# Reading an Antibody Interface on an HMA Domain-Containing Protein

The target is an HMA domain-containing protein from Agromyces, and the binder is an antibody Fv.

Target sequence: MCGGGGHGAASETVFRDGTGSSGAPRARARVLAELPDAVVAEYDLTGLTCDNCVRHVTEEFVSLDGVQTVDVRLVVGGVSTVRVKADELLDPTAVAAAVDEAGYVLA

Starting binder, heavy chain (H:) and light chain (L:), each numbered sequentially: VH: EVQLEESGPELVKPGASVKISCKASGYNISDYEMNWLRQKPGQGLEWIGWVLDDWTSYNEKFKDKATLTADTSSSIVYMHLSSLTSDDNAVYFCTRSDSYTALAYWGEGTLLTVSS VL: DILMTQTPLSLPVSLGDQASISCRSSQSVTSKNGKIFLEWYLQKPGQSPTLLIYKGSTRASGVPDRFSGSGSGTDFTLKISRVEAEDLGVYYCFQTLFTPWTFGAGTKLEVK

The predicted pose of the binder on its target:
């Protein structure tokens, strides 16, 4: 069983495109494709340690509006990647909140 | 009209590799994931993985067995199966996803027979 | 891996009867906001499977309204209100919430 679940210390800083500024946390997306019916983007996360962590992240991302599928590539002890296919590019603030709710950190 | 045309039956010896193809028409294969599935004789269905351009998602069970690739210019996706044994005897299906439907369109299946 | 358990594995019916097929998942395949990642497929003898239901209850194009899907969370049901000969074959449920995507073992619908 993976260690512990989420921990409460999910403080993070997220840069906006262009100049960095402090404000509501915003996820930085790597847009991979813009398809006729979807946008595919990636988000880098740290803190994932096992399949239970993958499940929690998946649950939070699929609950965002317009998400079609979520695929998580787990890298224990490093940077894990969440690939999201959605109707349109997700709201960066909503993504940041989802990652925080799952108990992990945007990289 | 979306059509998926799989390569014909394969008869191979144990230890060999095979590359099964799925030619797509009626759409651009860069727009939707193409899945591969396995159905052993008299058994149910197993999801192997999908490919979209150079992105893949694999069932961990198959990651050392199957490699999925796509050739956008020819509209063909491939599944390479390595180190074949009789456990790999099956019909293999290619399928195309849709936005909210994982396996919306199906090929007719490719029979693979591994015999010593 | 999410285990998908279908019951029954074999369902003999008389034509014209109602048929009901259950699918239970080992974990919820419904998101917090109510999205359902559950699909139903029919494989007729000697053919490739075809999509019947997605999102738990939405019929695919061309699927007759005698087919209906219901359920949420871990418990799902496919009903056929009046079985016709063309409905015979093996029915599979399939979840797409968590990788690897997984099928149930199938339910064979056959004439008594």

Every structure and every binding effect described here is computed, not measured.

## CDR-H2 and CDR-H3, near D71 and T69

What does the edit H:S57N, in CDR-H2, do to the starting design, our first template?

Prediction: It leaves predicted binding about the same, so the template stays. H:S57 hydrogen-bonds to target D71, and H:N57 does too. Both side chains are small and polar, which probably explains why the exchange is neutral.

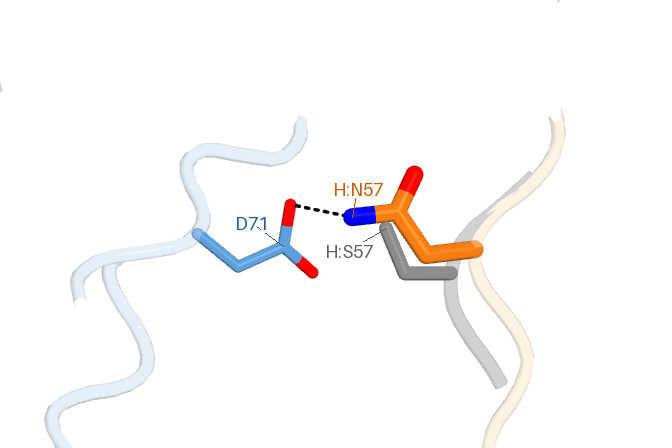
Close-up of H:S57N with target D71; the old side chain is gray, the new one orange and the target blue. In every panel, a dashed line is a polar contact in that particular model; only those that persist from model to model count as bonds in the text.

What follows from H:T101N, in CDR-H3?

Prediction: The candidate is favored by the calculation and becomes the template. H:T101 has no lasting contact with the target, whereas H:N101 rests against target T69. The binder also shifts: H:D31 leaves P36 for L35, H:Y32 reaches L35, H:W55 leaves L32, and H:E33 leaves K85 and ends near D71, where like charges should repel. The new T69 contact may help, but the shift makes its share uncertain.

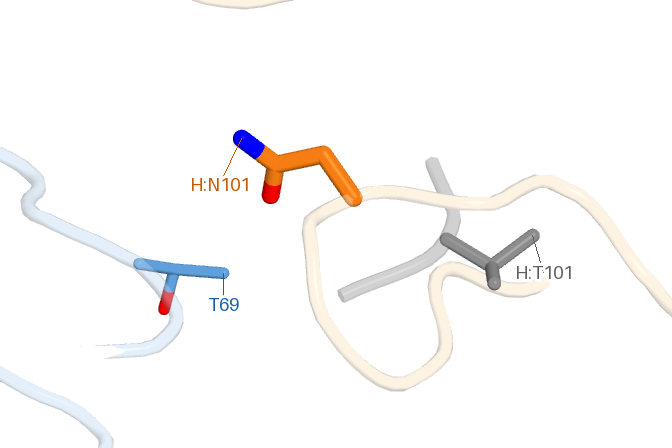
Close-up of H:T101N with target T69, the old binder laid onto the new pose.

## CDR-L1 and CDR-H3, around Q68

How does the template respond to L:K35F, in CDR-L1?

Prediction: It is predicted to bind far more weakly, and the edit is dropped. The side chain of L:K35 hydrogen-bonds to the target backbone at V62, L64 and V67. L:F35 lies against Q68 instead. A salt bridge from H:D54 to R73 and a hydrogen bond from H:Y100 to D87 appear, without rescuing the candidate. The likely reason is that phenylalanine's side chain cannot hydrogen-bond to those backbone groups.

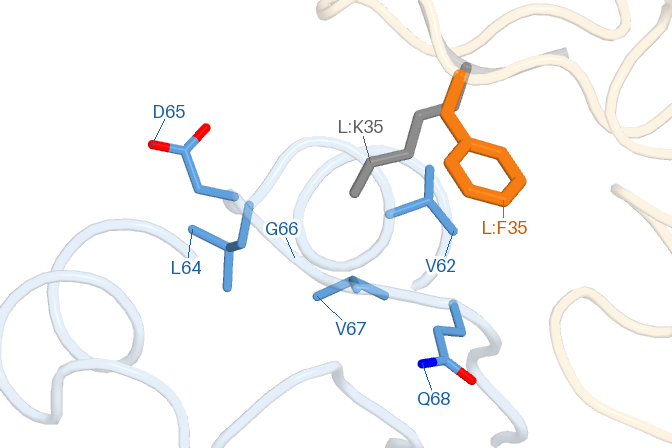
Close-up of L:K35F with target V62, L64, D65, G66, V67 and Q68.

What does H:Y100S, in CDR-H3, do?

Prediction: Predicted binding is weaker, and the template is unchanged. H:Y100 lies against target Q68; H:S100 makes only slight contact with T69. L:S31 also loses its contact with V62, while H:D54 gains a salt bridge with R73. Serine's smaller surface may contribute, though the contacts do not settle the matter.

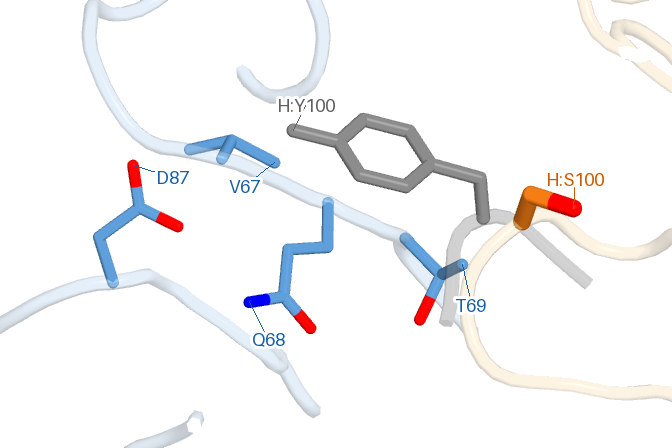
Close-up of H:Y100S with target V67, Q68, T69 and D87.

## CDR-H2 and CDR-H1, from L32 to R83

Two edits come together here: H:W55Q in CDR-H2 and L:T99S in CDR-L3. What is their joint effect?

Prediction: The pair is predicted to bind more tightly, and both edits enter the template. H:W55 lies across D71, V72, R73 and R83; H:Q55 sits against L32 and hydrogen-bonds to R83. L:T99 has a faint contact with R55 that L:S99 lacks. Elsewhere, H:D31 returns to P36, H:D31 and H:Y32 leave L35, and H:E33 moves from D71 to K85 and a salt bridge with R83. Placing that acid beside basic residues plausibly helps, but neither edit can be credited alone.

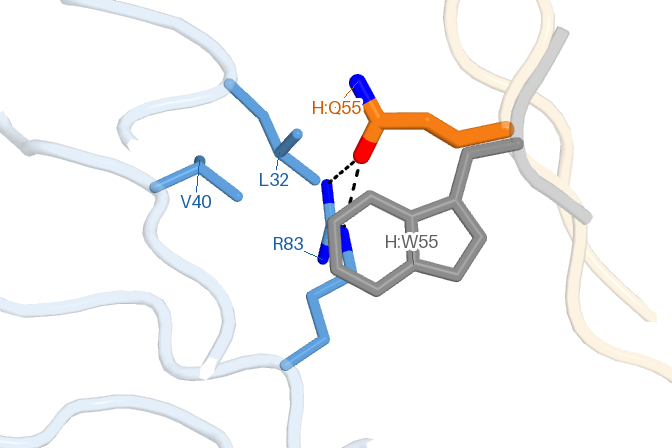
Close-up of H:W55Q with target L32, V40 and R83, the old binder laid onto the new pose.

What happens when H:D31H changes an acid in CDR-H1?

Prediction: There is essentially no change in predicted binding, and the template is kept. Both H:D31 and H:H31 lie against target P36. A negative charge seems unnecessary next to this uncharged proline.

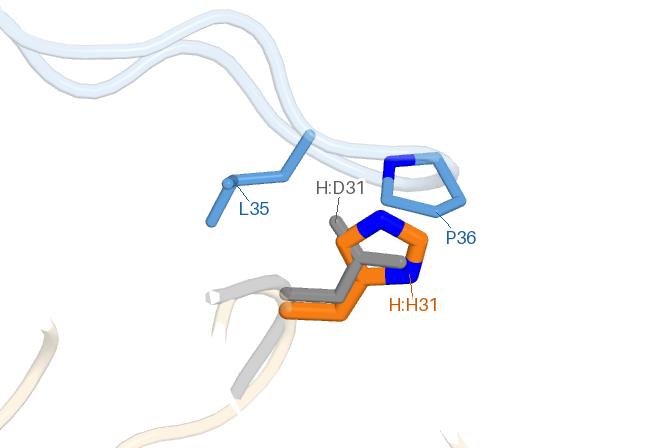
Close-up of H:D31H with target L35 and P36.

## CDR-L1 and CDR-H2, from V62 to D71

Can CDR-L1 take the larger, charged side chain of L:S31R?

Prediction: The edit is strongly disfavored by the calculation and goes no further. L:S31 touches target V62. The placement of L:R31 is too uncertain for its contacts to be read, so the structure gives no clear cause. Arginine's bulk and charge may suit the space beside hydrophobic V62 poorly.

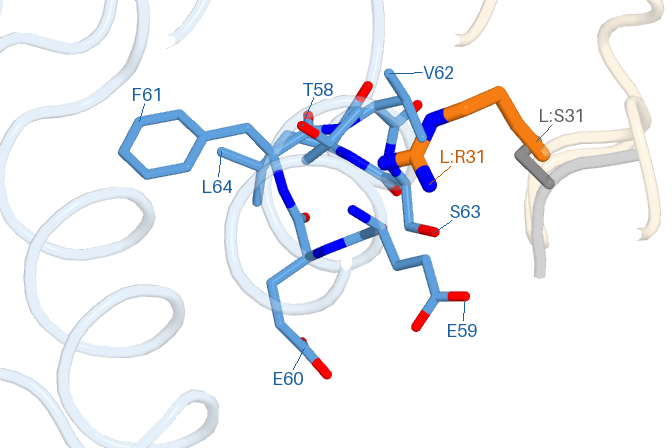
Close-up of L:S31R with target T58, E59, E60, F61, V62, S63 and L64, the variant laid onto the earlier design's pose.

What if H:Q55W restores tryptophan in CDR-H2 while H:Y58L is made in the same loop?

Prediction: The candidate is predicted to bind more weakly, and neither edit is kept. H:Q55 gives up L32 and its hydrogen bond to R83, and H:W55 spreads over D71, V72, R73, T81 and R83. Position 58 has no lasting target contact before or after. H:D31 swaps P36 for L35, which H:Y32 also reaches, while H:E33 loses R83 and K85 and sits near D71. That unfavorable charge pairing may matter more than tryptophan's broader contact, although the two edits are not separated.

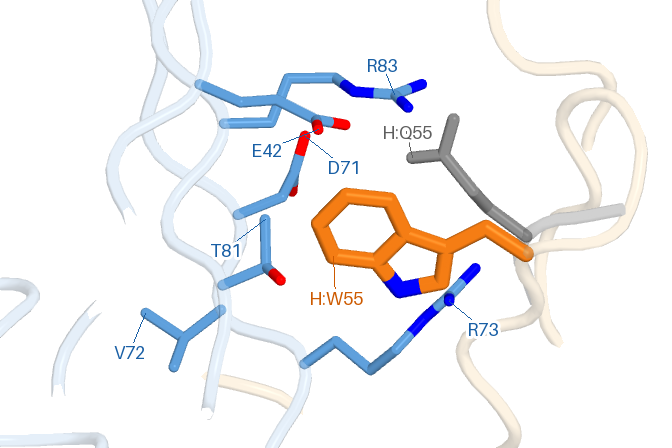
Close-up of H:Q55W with target E42, D71, V72, R73, T81 and R83, the old binder laid onto the new pose.

How does L:N33F, in CDR-L1, fare?

Prediction: Predicted binding is far weaker, and the template stands. The side chain of L:N33 hydrogen-bonds to the backbone of target S63 and rests against that residue. L:F33 keeps only the resting contact, and the hydrogen bond from the backbone of L:K32 to S63 disappears as well. Phenylalanine's nonpolar side chain cannot replace asparagine's hydrogen bond, a likely part of the loss.

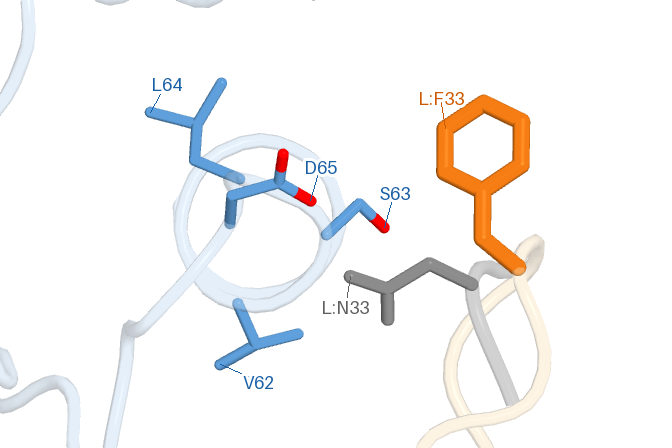
Close-up of L:N33F with target V62, S63, L64 and D65.

Does the shape of an aliphatic side chain matter in H:L52I, in CDR-H2?

Prediction: The edit is disfavored by the calculation, so leucine remains in the template. H:L52 lightly touches target L35 and R83; H:I52 touches only R83. H:D31 moves from P36 to L35, and H:E33 loses its contact with K85, while H:W50 gains D71 and H:N101 gains T69. The different shape of isoleucine may disturb the fit, but these mixed changes do not fully explain the result.

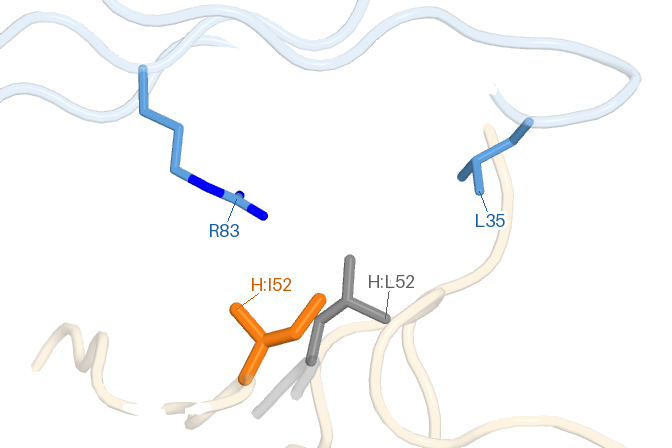
Close-up of H:L52I with target L35 and R83.

What is the result of combining H:L52G and H:S57V, both in CDR-H2?

Prediction: The pair is predicted to bind much more weakly, and the template keeps both original residues. H:G52 loses the light contacts with L35 and R83, and H:V57 loses the hydrogen bond to D71. H:W50 trades R83 for D71, H:D31 trades P36 for L35, H:Y32 gains L35, and H:E33 loses K85. Glycine has no side chain and valine's cannot hydrogen-bond, so both edits could contribute; their shares are unknown.

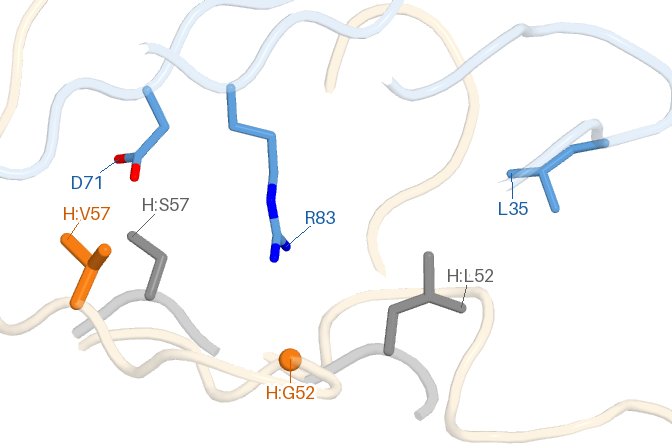
Close-up of H:L52G and H:S57V with target L35, D71 and R83.

## CDR-H3 and CDR-L1, from Q68 to S63

What does H:Y100N do in CDR-H3?

Prediction: Predicted binding is stronger, and the edit joins the template. H:Y100 lies against target Q68, while H:N100 has no lasting contact of its own. Its neighbors gain: H:S99 meets D37, and H:N101 hydrogen-bonds to Q68 and touches T69. L:S31 loses V62. The smaller side chain may give these neighbors room. H:Y100S also loses the Q68 contact yet ranks worse on an earlier template, so that loss alone does not decide the outcome.

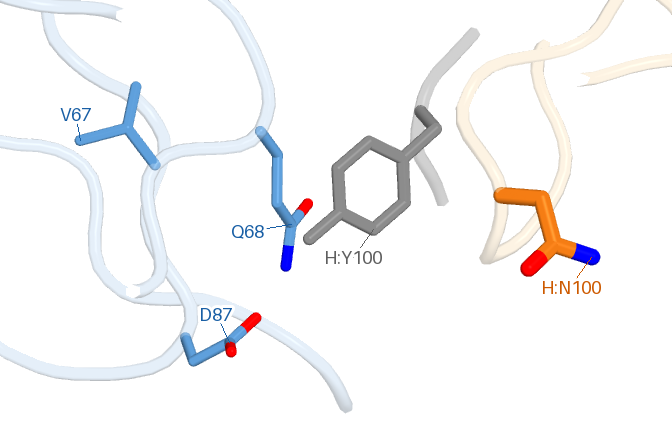
Close-up of H:Y100N with target V67, Q68 and D87.

What happens when H:N101G in CDR-H3 accompanies L:N33S in CDR-L1?

Prediction: The candidate is disfavored by the calculation, and neither edit is retained. H:N101 hydrogen-bonds to target Q68 and K85 and touches T69 and K85; H:G101 does none of this. L:S33 still meets S63 but lacks the side-chain hydrogen bond of L:N33, and the backbone bond from L:K32 to S63 is lost too. Fewer polar contacts plausibly weaken the candidate, with the blame undivided.

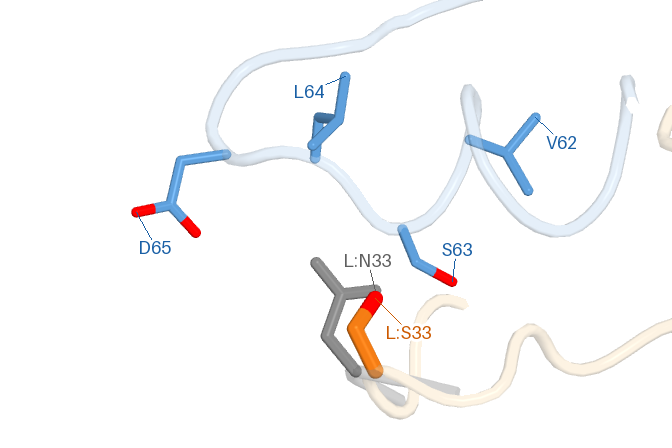
Close-up of L:N33S with target V62, S63, L64 and D65.

## CDR-H1 and the light-chain loops

Is the aromatic ring needed at H:Y32S, in CDR-H1?

Prediction: Predicted binding is about equal, and the template is unchanged. H:Y32 grazes target P36 and D37, and H:S32 has no lasting contact. So little is touched at the outset that little is probably lost.

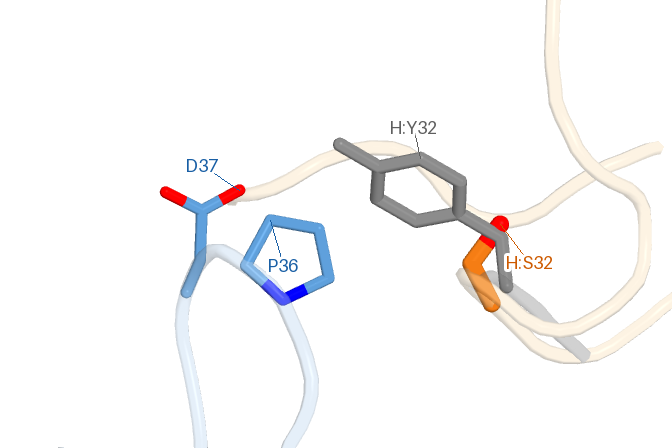
Close-up of H:Y32S with target P36 and D37.

What do H:E33D in CDR-H1 and L:K35F in CDR-L1 do together?

Prediction: Together they are predicted to bind far more weakly, and the template keeps both original residues. H:E33 forms salt bridges with target R83 and K85 and touches K85; H:D33 keeps only the K85 salt bridge. L:F35 loses the side-chain hydrogen bonds to the backbone of V62, L64 and V67. The H:T56 backbone bond to R73 and the H:N101 contact with K85 also go, while L:S31 regains V62. L:K35F alone is similarly harmful on an earlier template, so it probably contributes here; the cost of H:E33D remains unisolated.

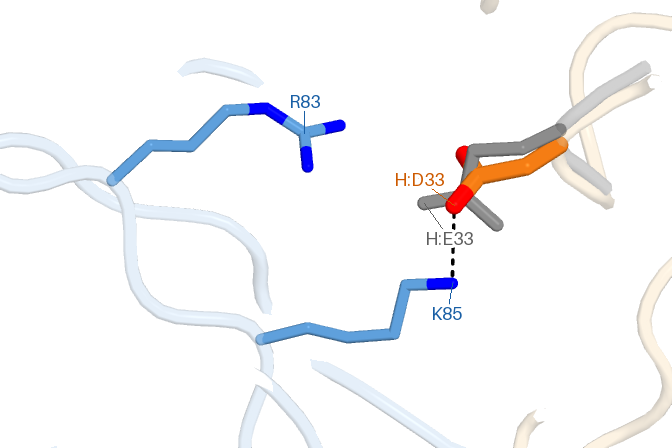
Close-up of H:E33D with target R83 and K85.

What does H:S30N change at the edge of CDR-H1?

Prediction: Nothing appreciable changes in predicted binding, and serine stays. Both H:S30 and H:N30 touch target L35 only faintly, so the edit probably has little to act on.

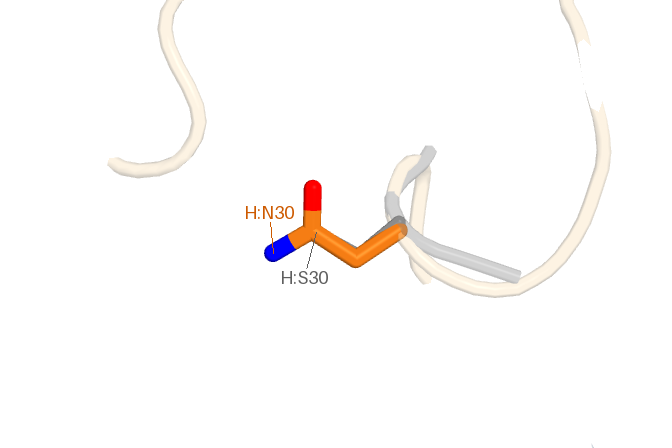
Close-up of H:S30N, with no target residue close enough to be drawn.

Does L:S99N, in CDR-L3, alter the balance?

Prediction: The candidate is predicted to bind about as well as the template, which stays as it is. L:S99 has no lasting target contact, whereas L:N99 hydrogen-bonds to D71. The contacts do not explain why this added bond brings no predicted gain.

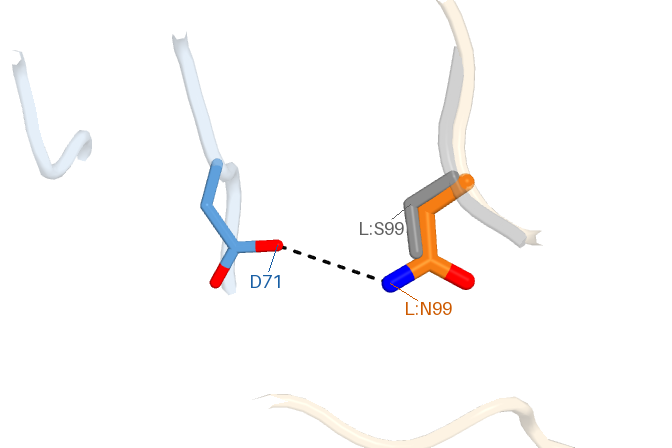
Close-up of L:S99N with target D71.

## The whole interface

The overall best design carries H:W55Q, H:Y100N, H:T101N and L:T99S, and is predicted to bind far more tightly than the start.

Final binder: VH: EVQLEESGPELVKPGASVKISCKASGYNISDYEMNWLRQKPGQGLEWIGWVLDDQTSYNEKFKDKATLTADTSSSIVYMHLSSLTSDDNAVYFCTRSDSNNALAYWGEGTLLTVSS VL: DILMTQTPLSLPVSLGDQASISCRSSQSVTSKNGKIFLEWYLQKPGQSPTLLIYKGSTRASGVPDRFSGSGSGTDFTLKISRVEAEDLGVYYCFQTLFSPWTFGAGTKLEVK

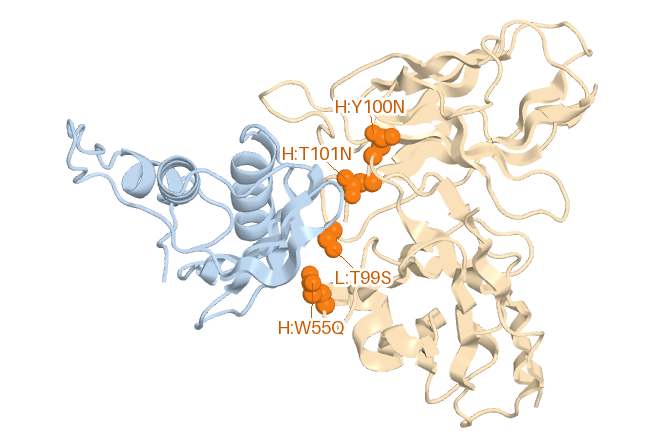
The whole final complex, target pale blue and binder pale orange, with side chains that differ from the start as orange spheres.

## What this target wants from a binder

The predictions favor a polar CDR-L1 against the V62 to V67 stretch. L:K35 should keep a side chain that can hydrogen-bond to the target backbone, and phenylalanine should be avoided. L:N33 does the same at S63; phenylalanine is strongly disfavored, and serine appears only in a losing pair. L:S31 is best kept small, since arginine fares badly.

On the heavy chain, an acid at H:33 suits basic R83 and K85, provided it stays away from acidic D71. Glutamate reaches both; aspartate's own effect is unresolved. Glutamine at H:55 is favored over tryptophan in both directions, though always with a companion edit. H:57 accepts serine or asparagine, which both bond to D71; valine is doubtful. H:52 favors leucine over isoleucine.

In CDR-H3, asparagine at H:101 supplies polar contacts around Q68, T69 and K85. Asparagine is also favored at H:100, but serine's poor result came on a different template, so "small and polar" is not a safe rule there.

H:30, H:31, H:32 and L:99 tolerate the single edits tried. The hydrophobic contacts of L:F37 and L:L97 with V62, and of L:F98 with R55, T58 and E59, are never tested, so keeping them is a cautious choice rather than a demonstrated need.